# Fitting a minibinder to a bacterial MoaD/ThiS family protein

How can a binder cover greasy side chains when charged ones stand right beside them? The target, a bacterial MoaD/ThiS family protein, poses this problem with a site that mixes hydrophobic residues, arginines, lysine and exposed backbone. Burying nonpolar surface generally helps, whereas polar groups stripped of water need new partners.

Target sequence: MAINVKLPRPFRRMTQGQTEIVLEGQTIRELLDDLEEKHPGIQAKIFSENNELRRFINVYVNNEDIRFLNGLQTAVKETDKISIISAIAGG

The starting binder, a helical protein of 93 residues: SDAELDELVELYFEIGDVMAAFLESIKDDPQLYGAAMAGDEDFEGMPEYLRLFREIRRLARRIDNAESDREEIRLLRRLVRVYREFMREYRRQ

All structures and binding outcomes here come from computation, not experiment. Each trial changes the current lead, meaning the best binder so far, and is compared with it. Changes carry forward only when they produce a new lead.

## Trial 1: F53R

Can arginine replace an aromatic residue in helix 3?

Result: The change is predicted to destabilize the complex severely. Binder F53 rests against target I88, and a charge probably suits that nonpolar neighbor poorly. The variant cannot be placed reliably, so its contacts are unknown.

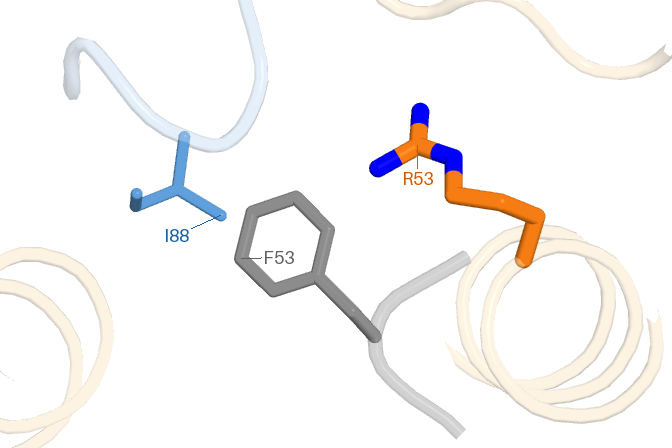
F53R overlaid on the earlier pose near target I88, with the old side chain gray, the new one orange and the target blue. Throughout, dashed lines are the polar contacts of just the one model drawn; the text goes by what most predictions agree on, which may be fewer bonds.

## Trial 2: A21R

What does arginine do in place of a helix 1 alanine?

Result: Predicted binding hardly moves. Binder A21 only grazes target R55, and R21 brings a like charge close to it at no evident cost.

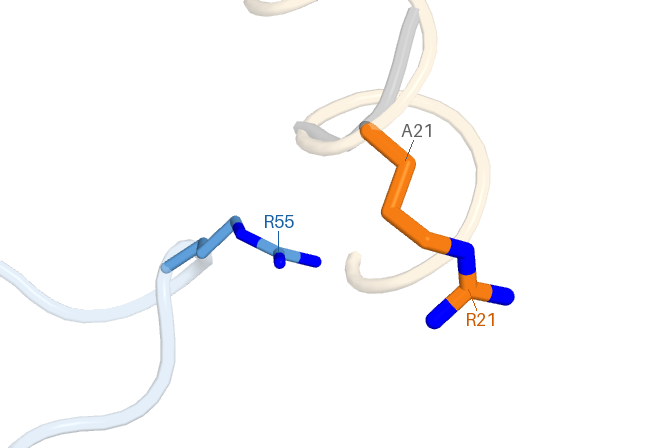
A21R beside target R55.

## Trial 3: E10R

What follows from reversing a charge in helix 1?

Result: This variant is expected to be a much weaker binder. Binder E10 forms a salt bridge with target K45, whereas R10 finds no lasting partner, and binder V9 loses contact with target P10. The acid's pairing with lysine appears important.

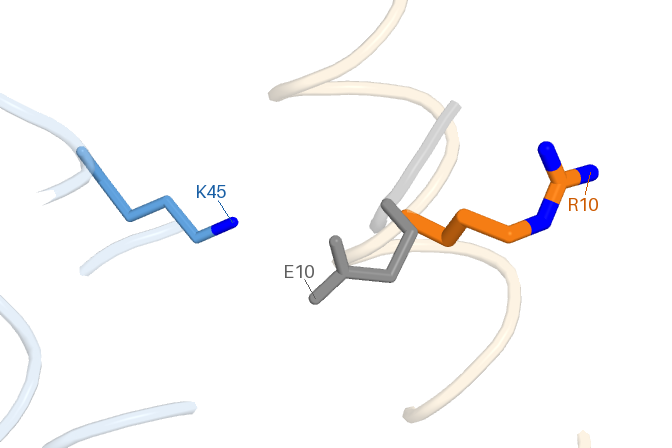
E10R beside target K45.

## Trial 4: D17E

Does lengthening a helix 1 acid by one carbon matter?

Result: The change is predicted to improve binding and joins the current lead. Both acids form a salt bridge with target R54. Glutamate may reach it more comfortably, though the contacts alone do not explain the gain.

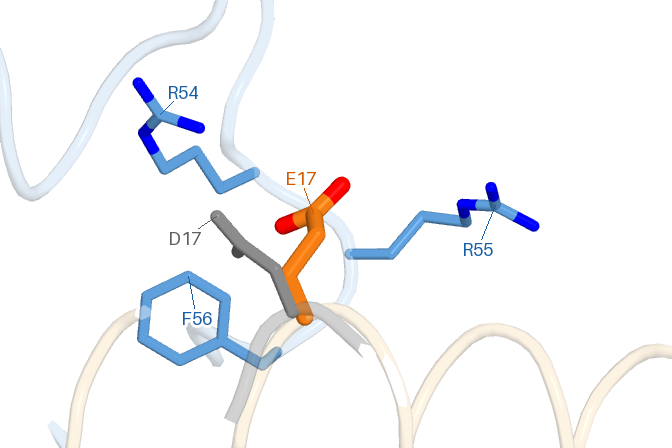
D17E with target R54, R55 and F56.

## Trial 5: D64F

How does a ring fare in place of a helix 3 acid?

Result: It is predicted to impair binding. Binder D64 touches target P8 and makes a backbone-to-backbone hydrogen bond with target R9. F64 spreads across target K6, L7, P8 and I85 but loses that bond, apparently a poor trade.

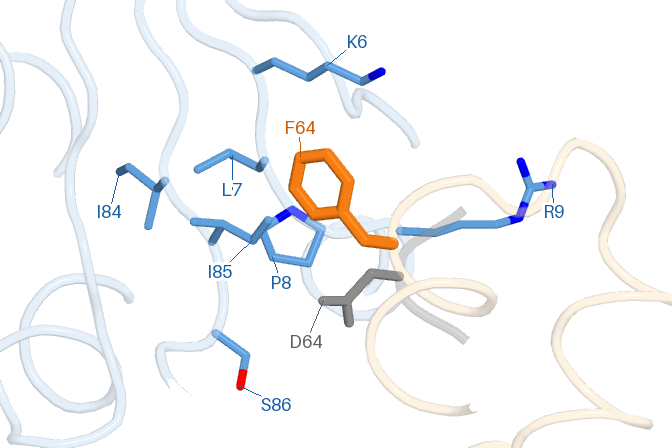
D64F with target K6, L7, P8, R9 and I85.

## Trial 6: D64E

What about a longer acid at the same position?

Result: Binding is predicted to stay about the same. Binder E64 keeps the contacts with target P8 and R9, touches target A89, and hydrogen-bonds to the side chain and backbone of target S86. These additions bring no clear benefit, so the current lead retains D64.

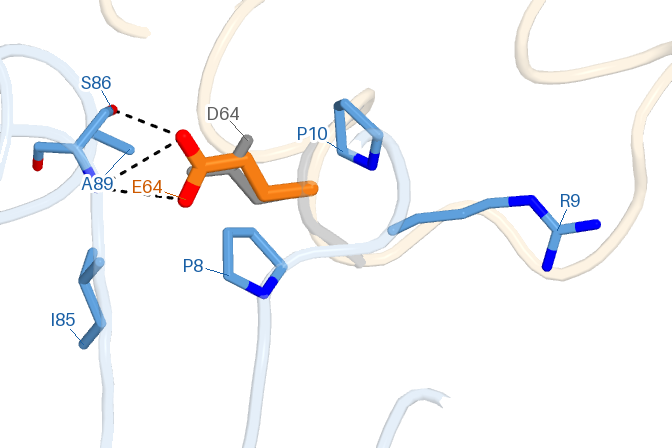
D64E with target P8, R9, S86 and A89.

## Trial 7: F13W/A20E

What if helix 1 gains both a larger ring and an acid?

Result: The pair is predicted to destabilize the complex greatly. Binder W13 trades target M14 for I57, while binder E20 pairs with target R54 but leaves target F56. The binder shifts, gaining contacts around target I88 but losing its salt bridge to target K45 and its hydrogen bond to the I88 backbone. Either change could be responsible.

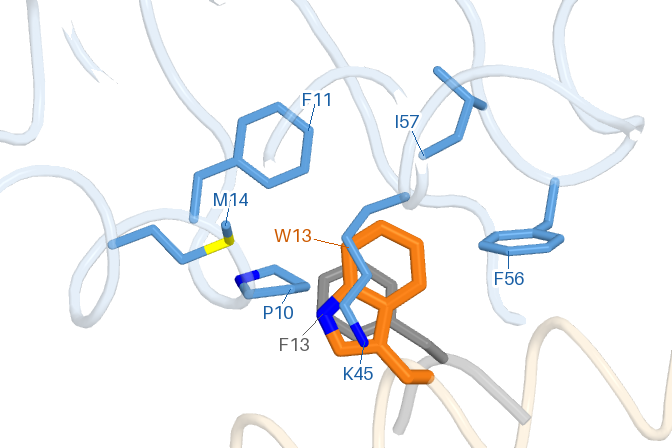
F13W with target F11, M14, K45, F56 and I57.

## Trial 8: D2Y

Does tyrosine near the start of helix 1 make a difference?

Result: No real change in binding is predicted. Both side chains merely brush target R13.

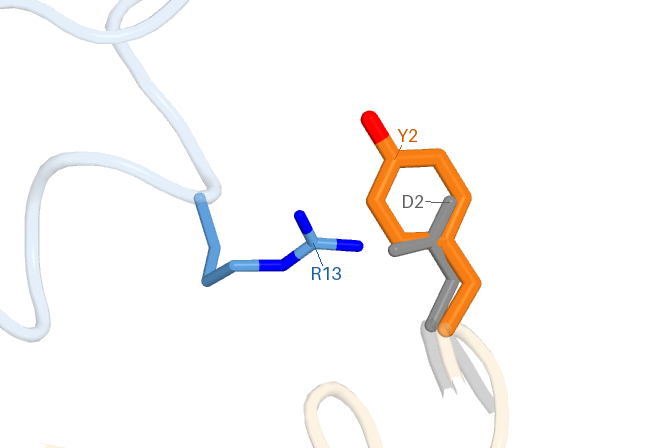
D2Y beside target R13.

## Trial 9: L23I

What happens when a helix 1 leucine becomes its isomer?

Result: The variant is expected to bind about equally well. A faint contact with target I88 gives way to a faint one with target A87.

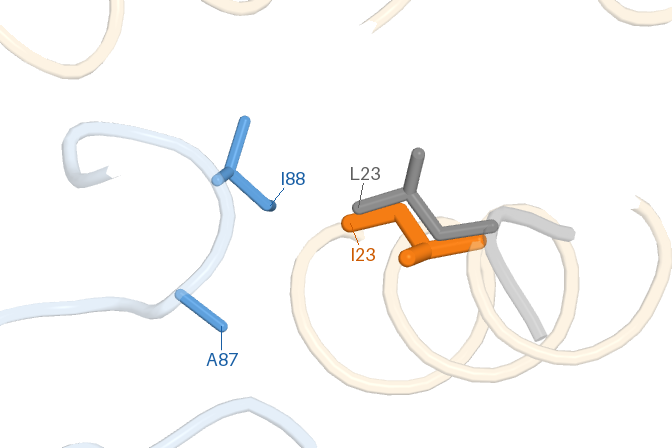
L23I with target A87 and I88.

## Trial 10: Y12W

How does tryptophan compare with tyrosine in helix 1?

Result: Predicted stability is essentially unchanged. Binder Y12 lies against target P10, and W12 also reaches target P8 and F11. Wider coverage need not mean a better fit.

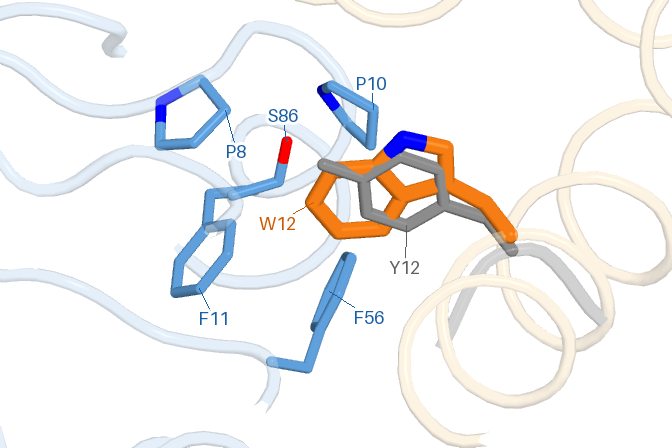
Y12W with target P8, P10 and F11.

## Trial 11: S68T

Does an extra methyl group in a binder loop register?

Result: Modelled binding stays level. Either residue only skims target R9, although the backbone of neighboring binder E67 gains a hydrogen bond to that arginine.

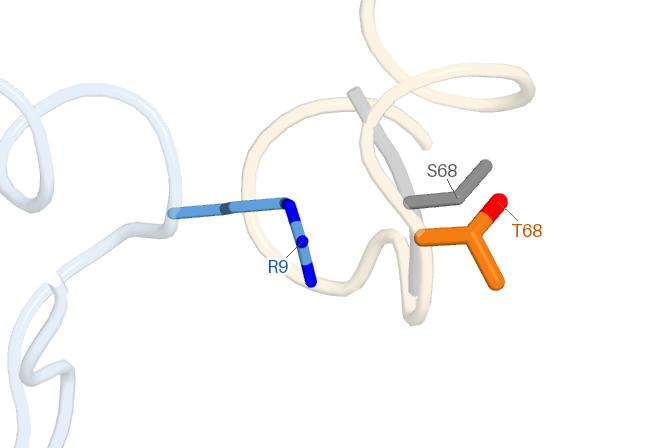
S68T beside target R9.

## Trial 12: D64T/A66F

What comes of threonine in helix 3 with phenylalanine in the following loop?

Result: A far weaker binder is expected. Binder F66 preserves a backbone hydrogen bond to target R9, but T64 loses its own, along with its packing against target P8. New contacts form with target S86 and R12, while binder R57 loses its bond to the target I88 backbone. Disturbed backbone pairing may contribute, but neither change is tested alone.

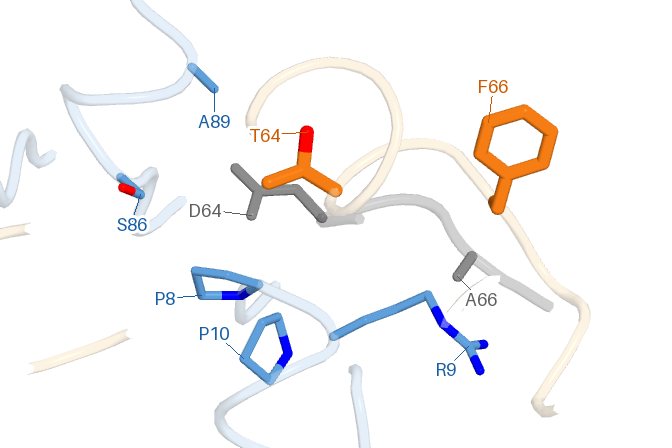
D64T/A66F with target P8, R9, P10 and S86.

## Trial 13: A20V/A60F

What if alanines in helices 1 and 3 become larger hydrophobic residues?

Result: Together they are predicted to stabilize the complex, and both enter the current lead. Binder V20 keeps target R55 and F56 and adds I88, while binder F60 keeps target I88 and A89 and adds F56. The binder's E67 backbone also bonds to target R9. The pair plausibly fills space over one hydrophobic patch, though the credit cannot be divided.

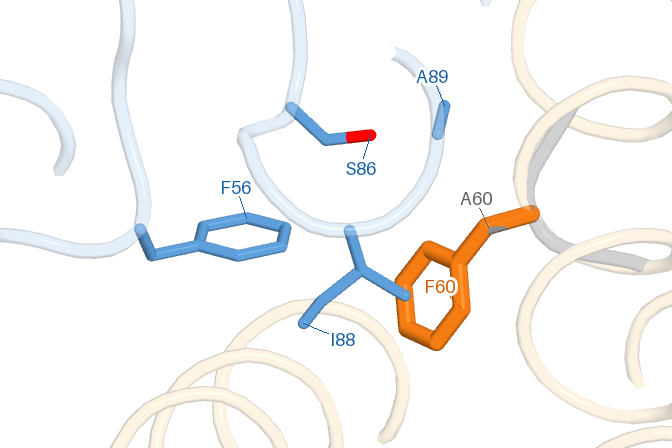
A60F with target F56, I88 and A89.

## Trial 14: R61M

Can methionine stand in for a helix 3 arginine?

Result: The swap is predicted to be neutral. Binder M61 still lies against target A89 and also touches target G90, suggesting that this contact needs no charge.

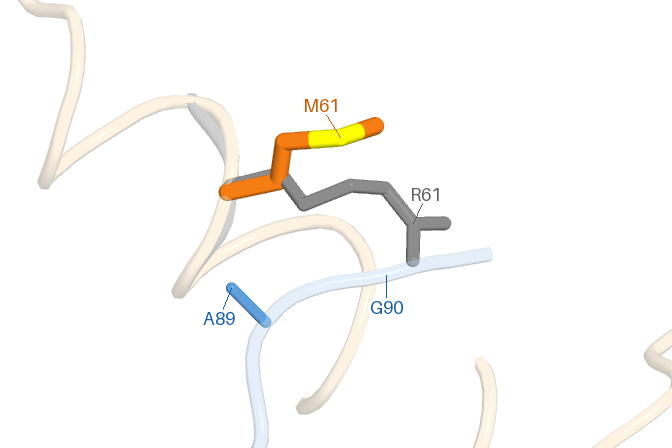
R61M with target A89 and G90.

## Trial 15: N65H

What does histidine do at the end of helix 3?

Result: Expected binding remains similar. Binder N65 scarcely reaches target K6 and H65 has no persistent partner, so little seems at stake.

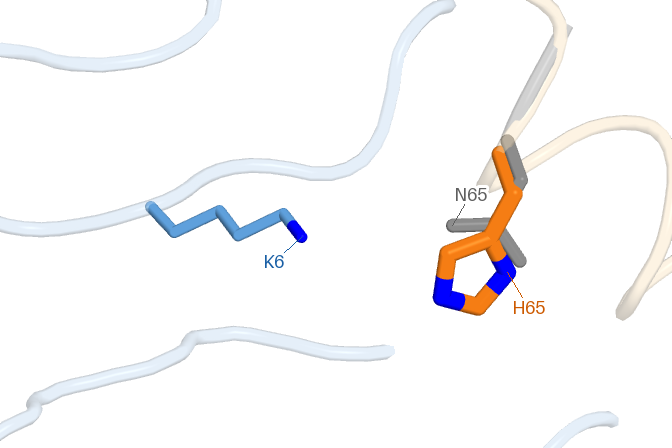
N65H near target K6.

## Trial 16: F13L/F60E

What if rings in helices 1 and 3 become leucine and glutamate?

Result: The pair is predicted to impair binding drastically. Binder F13 nestles among target F11, M14, K45 and F56, and binder F60 covers target F56, I88 and A89. No dependable arrangement emerges for the variant. Reduced packing and a charge facing nonpolar surface are both plausible causes.

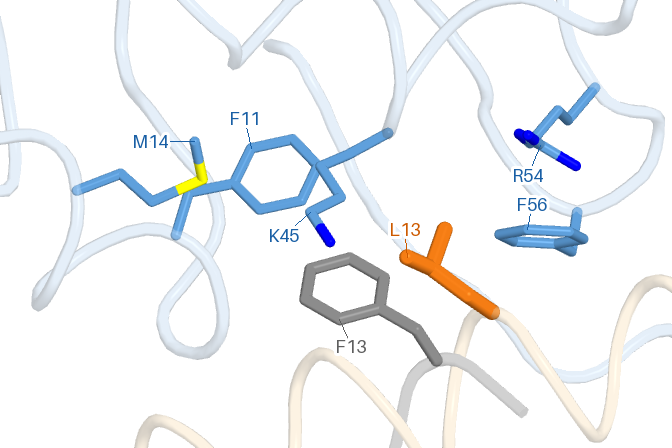
F13L with target F11, M14, K45 and F56.

## Trial 17: M19Q/E72W

How do glutamine in helix 1 and tryptophan in helix 4 fare together?

Result: The variant is expected to be a weaker binder. Binder Q19 still touches target I88 but is more polar than methionine. Binder W72 lies against target R9 and P10, giving up the salt bridge to R9. Either cost might outweigh the contacts gained by binder D2 and E17.

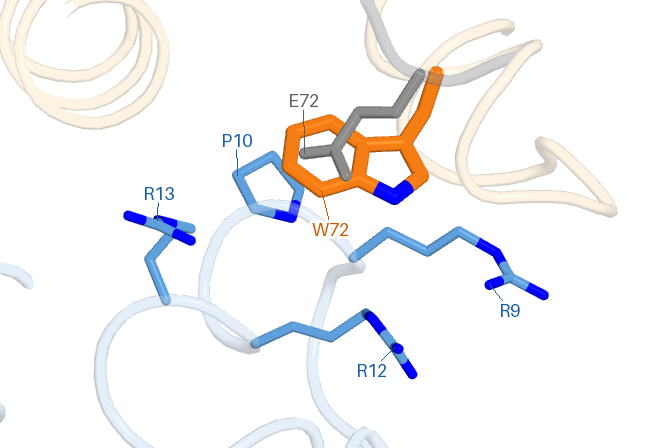
E72W with target R9 and P10.

## Trial 18: D64E

How does the longer helix 3 acid behave with V20 and F60 present?

Result: This time it is predicted to improve binding, and the variant becomes the current lead. Binder D64 already contacts target P8, R9 and S86 here. E64 keeps those partners and adds a hydrogen bond to the S86 backbone, while binder E67 loses its bond to R9. The same S86 bonds appear in trial 6 without benefit, so their value may depend on the surrounding packing.

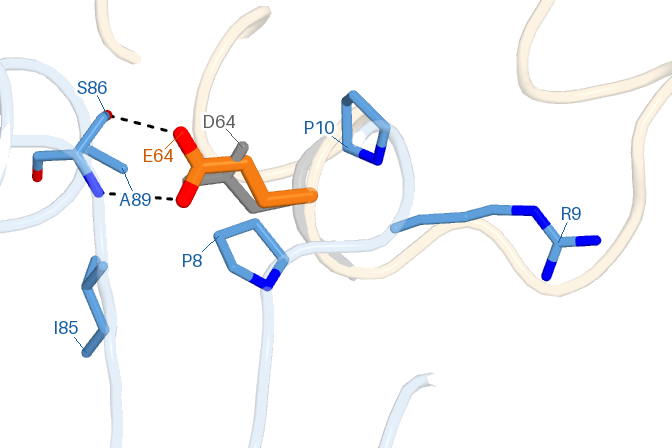
D64E with target P8, R9 and S86.

## Trial 19: D2E

Does a longer acid matter at the start of helix 1?

Result: Predicted binding is little changed, and the current lead stands. Binder D2 hardly reaches target R13, whereas E2 forms a salt bridge with it, perhaps too exposed to water to add much.

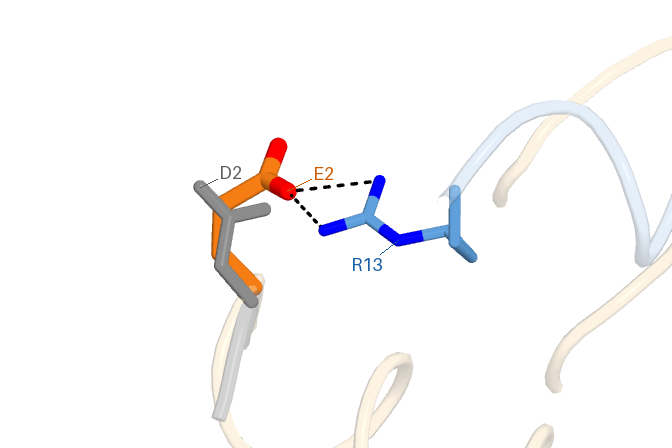
D2E beside target R13.

## The final design: D17E/A20V/A60F/D64E

The best design overall is expected to be a much stronger binder than the start, and its interface is modelled with confidence.

Final sequence: SDAELDELVELYFEIGEVMVAFLESIKDDPQLYGAAMAGDEDFEGMPEYLRLFREIRRLFRRIENAESDREEIRLLRRLVRVYREFMREYRRQ

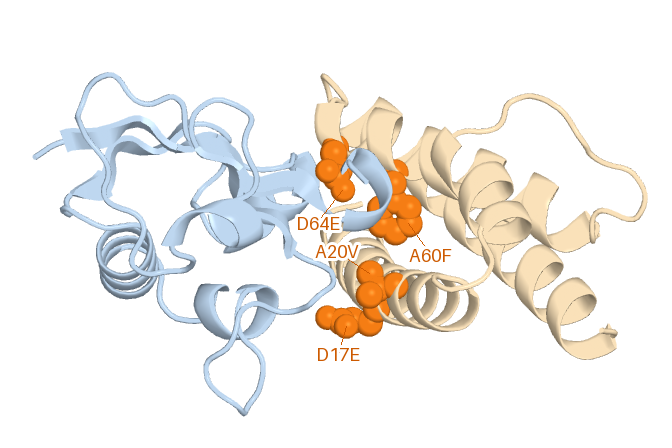
The final complex, with the target pale blue, the binder pale orange and the D17E/A20V/A60F/D64E side chains as orange spheres.

## What this target wants from a binder

The predictions favor a well-filled hydrophobic center. Binder F13 sits against target F11, M14 and F56, while binder V20 and F60, introduced together, cover target F56 and I88. They also favor keeping binder F53 over an arginine.

Around that center, they favor acids facing the target's positive charges: binder E10 with target K45, binder E17 with target R54, and probably binder E72 with target R9. Binder position 64 does best with an acid that preserves the backbone bond to target R9, with glutamate preferred once V20 and F60 are present.

The predictions argue against reversing the charge at binder position 10, sacrificing that backbone bond for bulk, or making the paired changes F13W/A20E and F13L/F60E. The changes tried at binder positions 2, 12, 21, 23, 61, 65 and 68 make little predicted difference, even when they add contacts.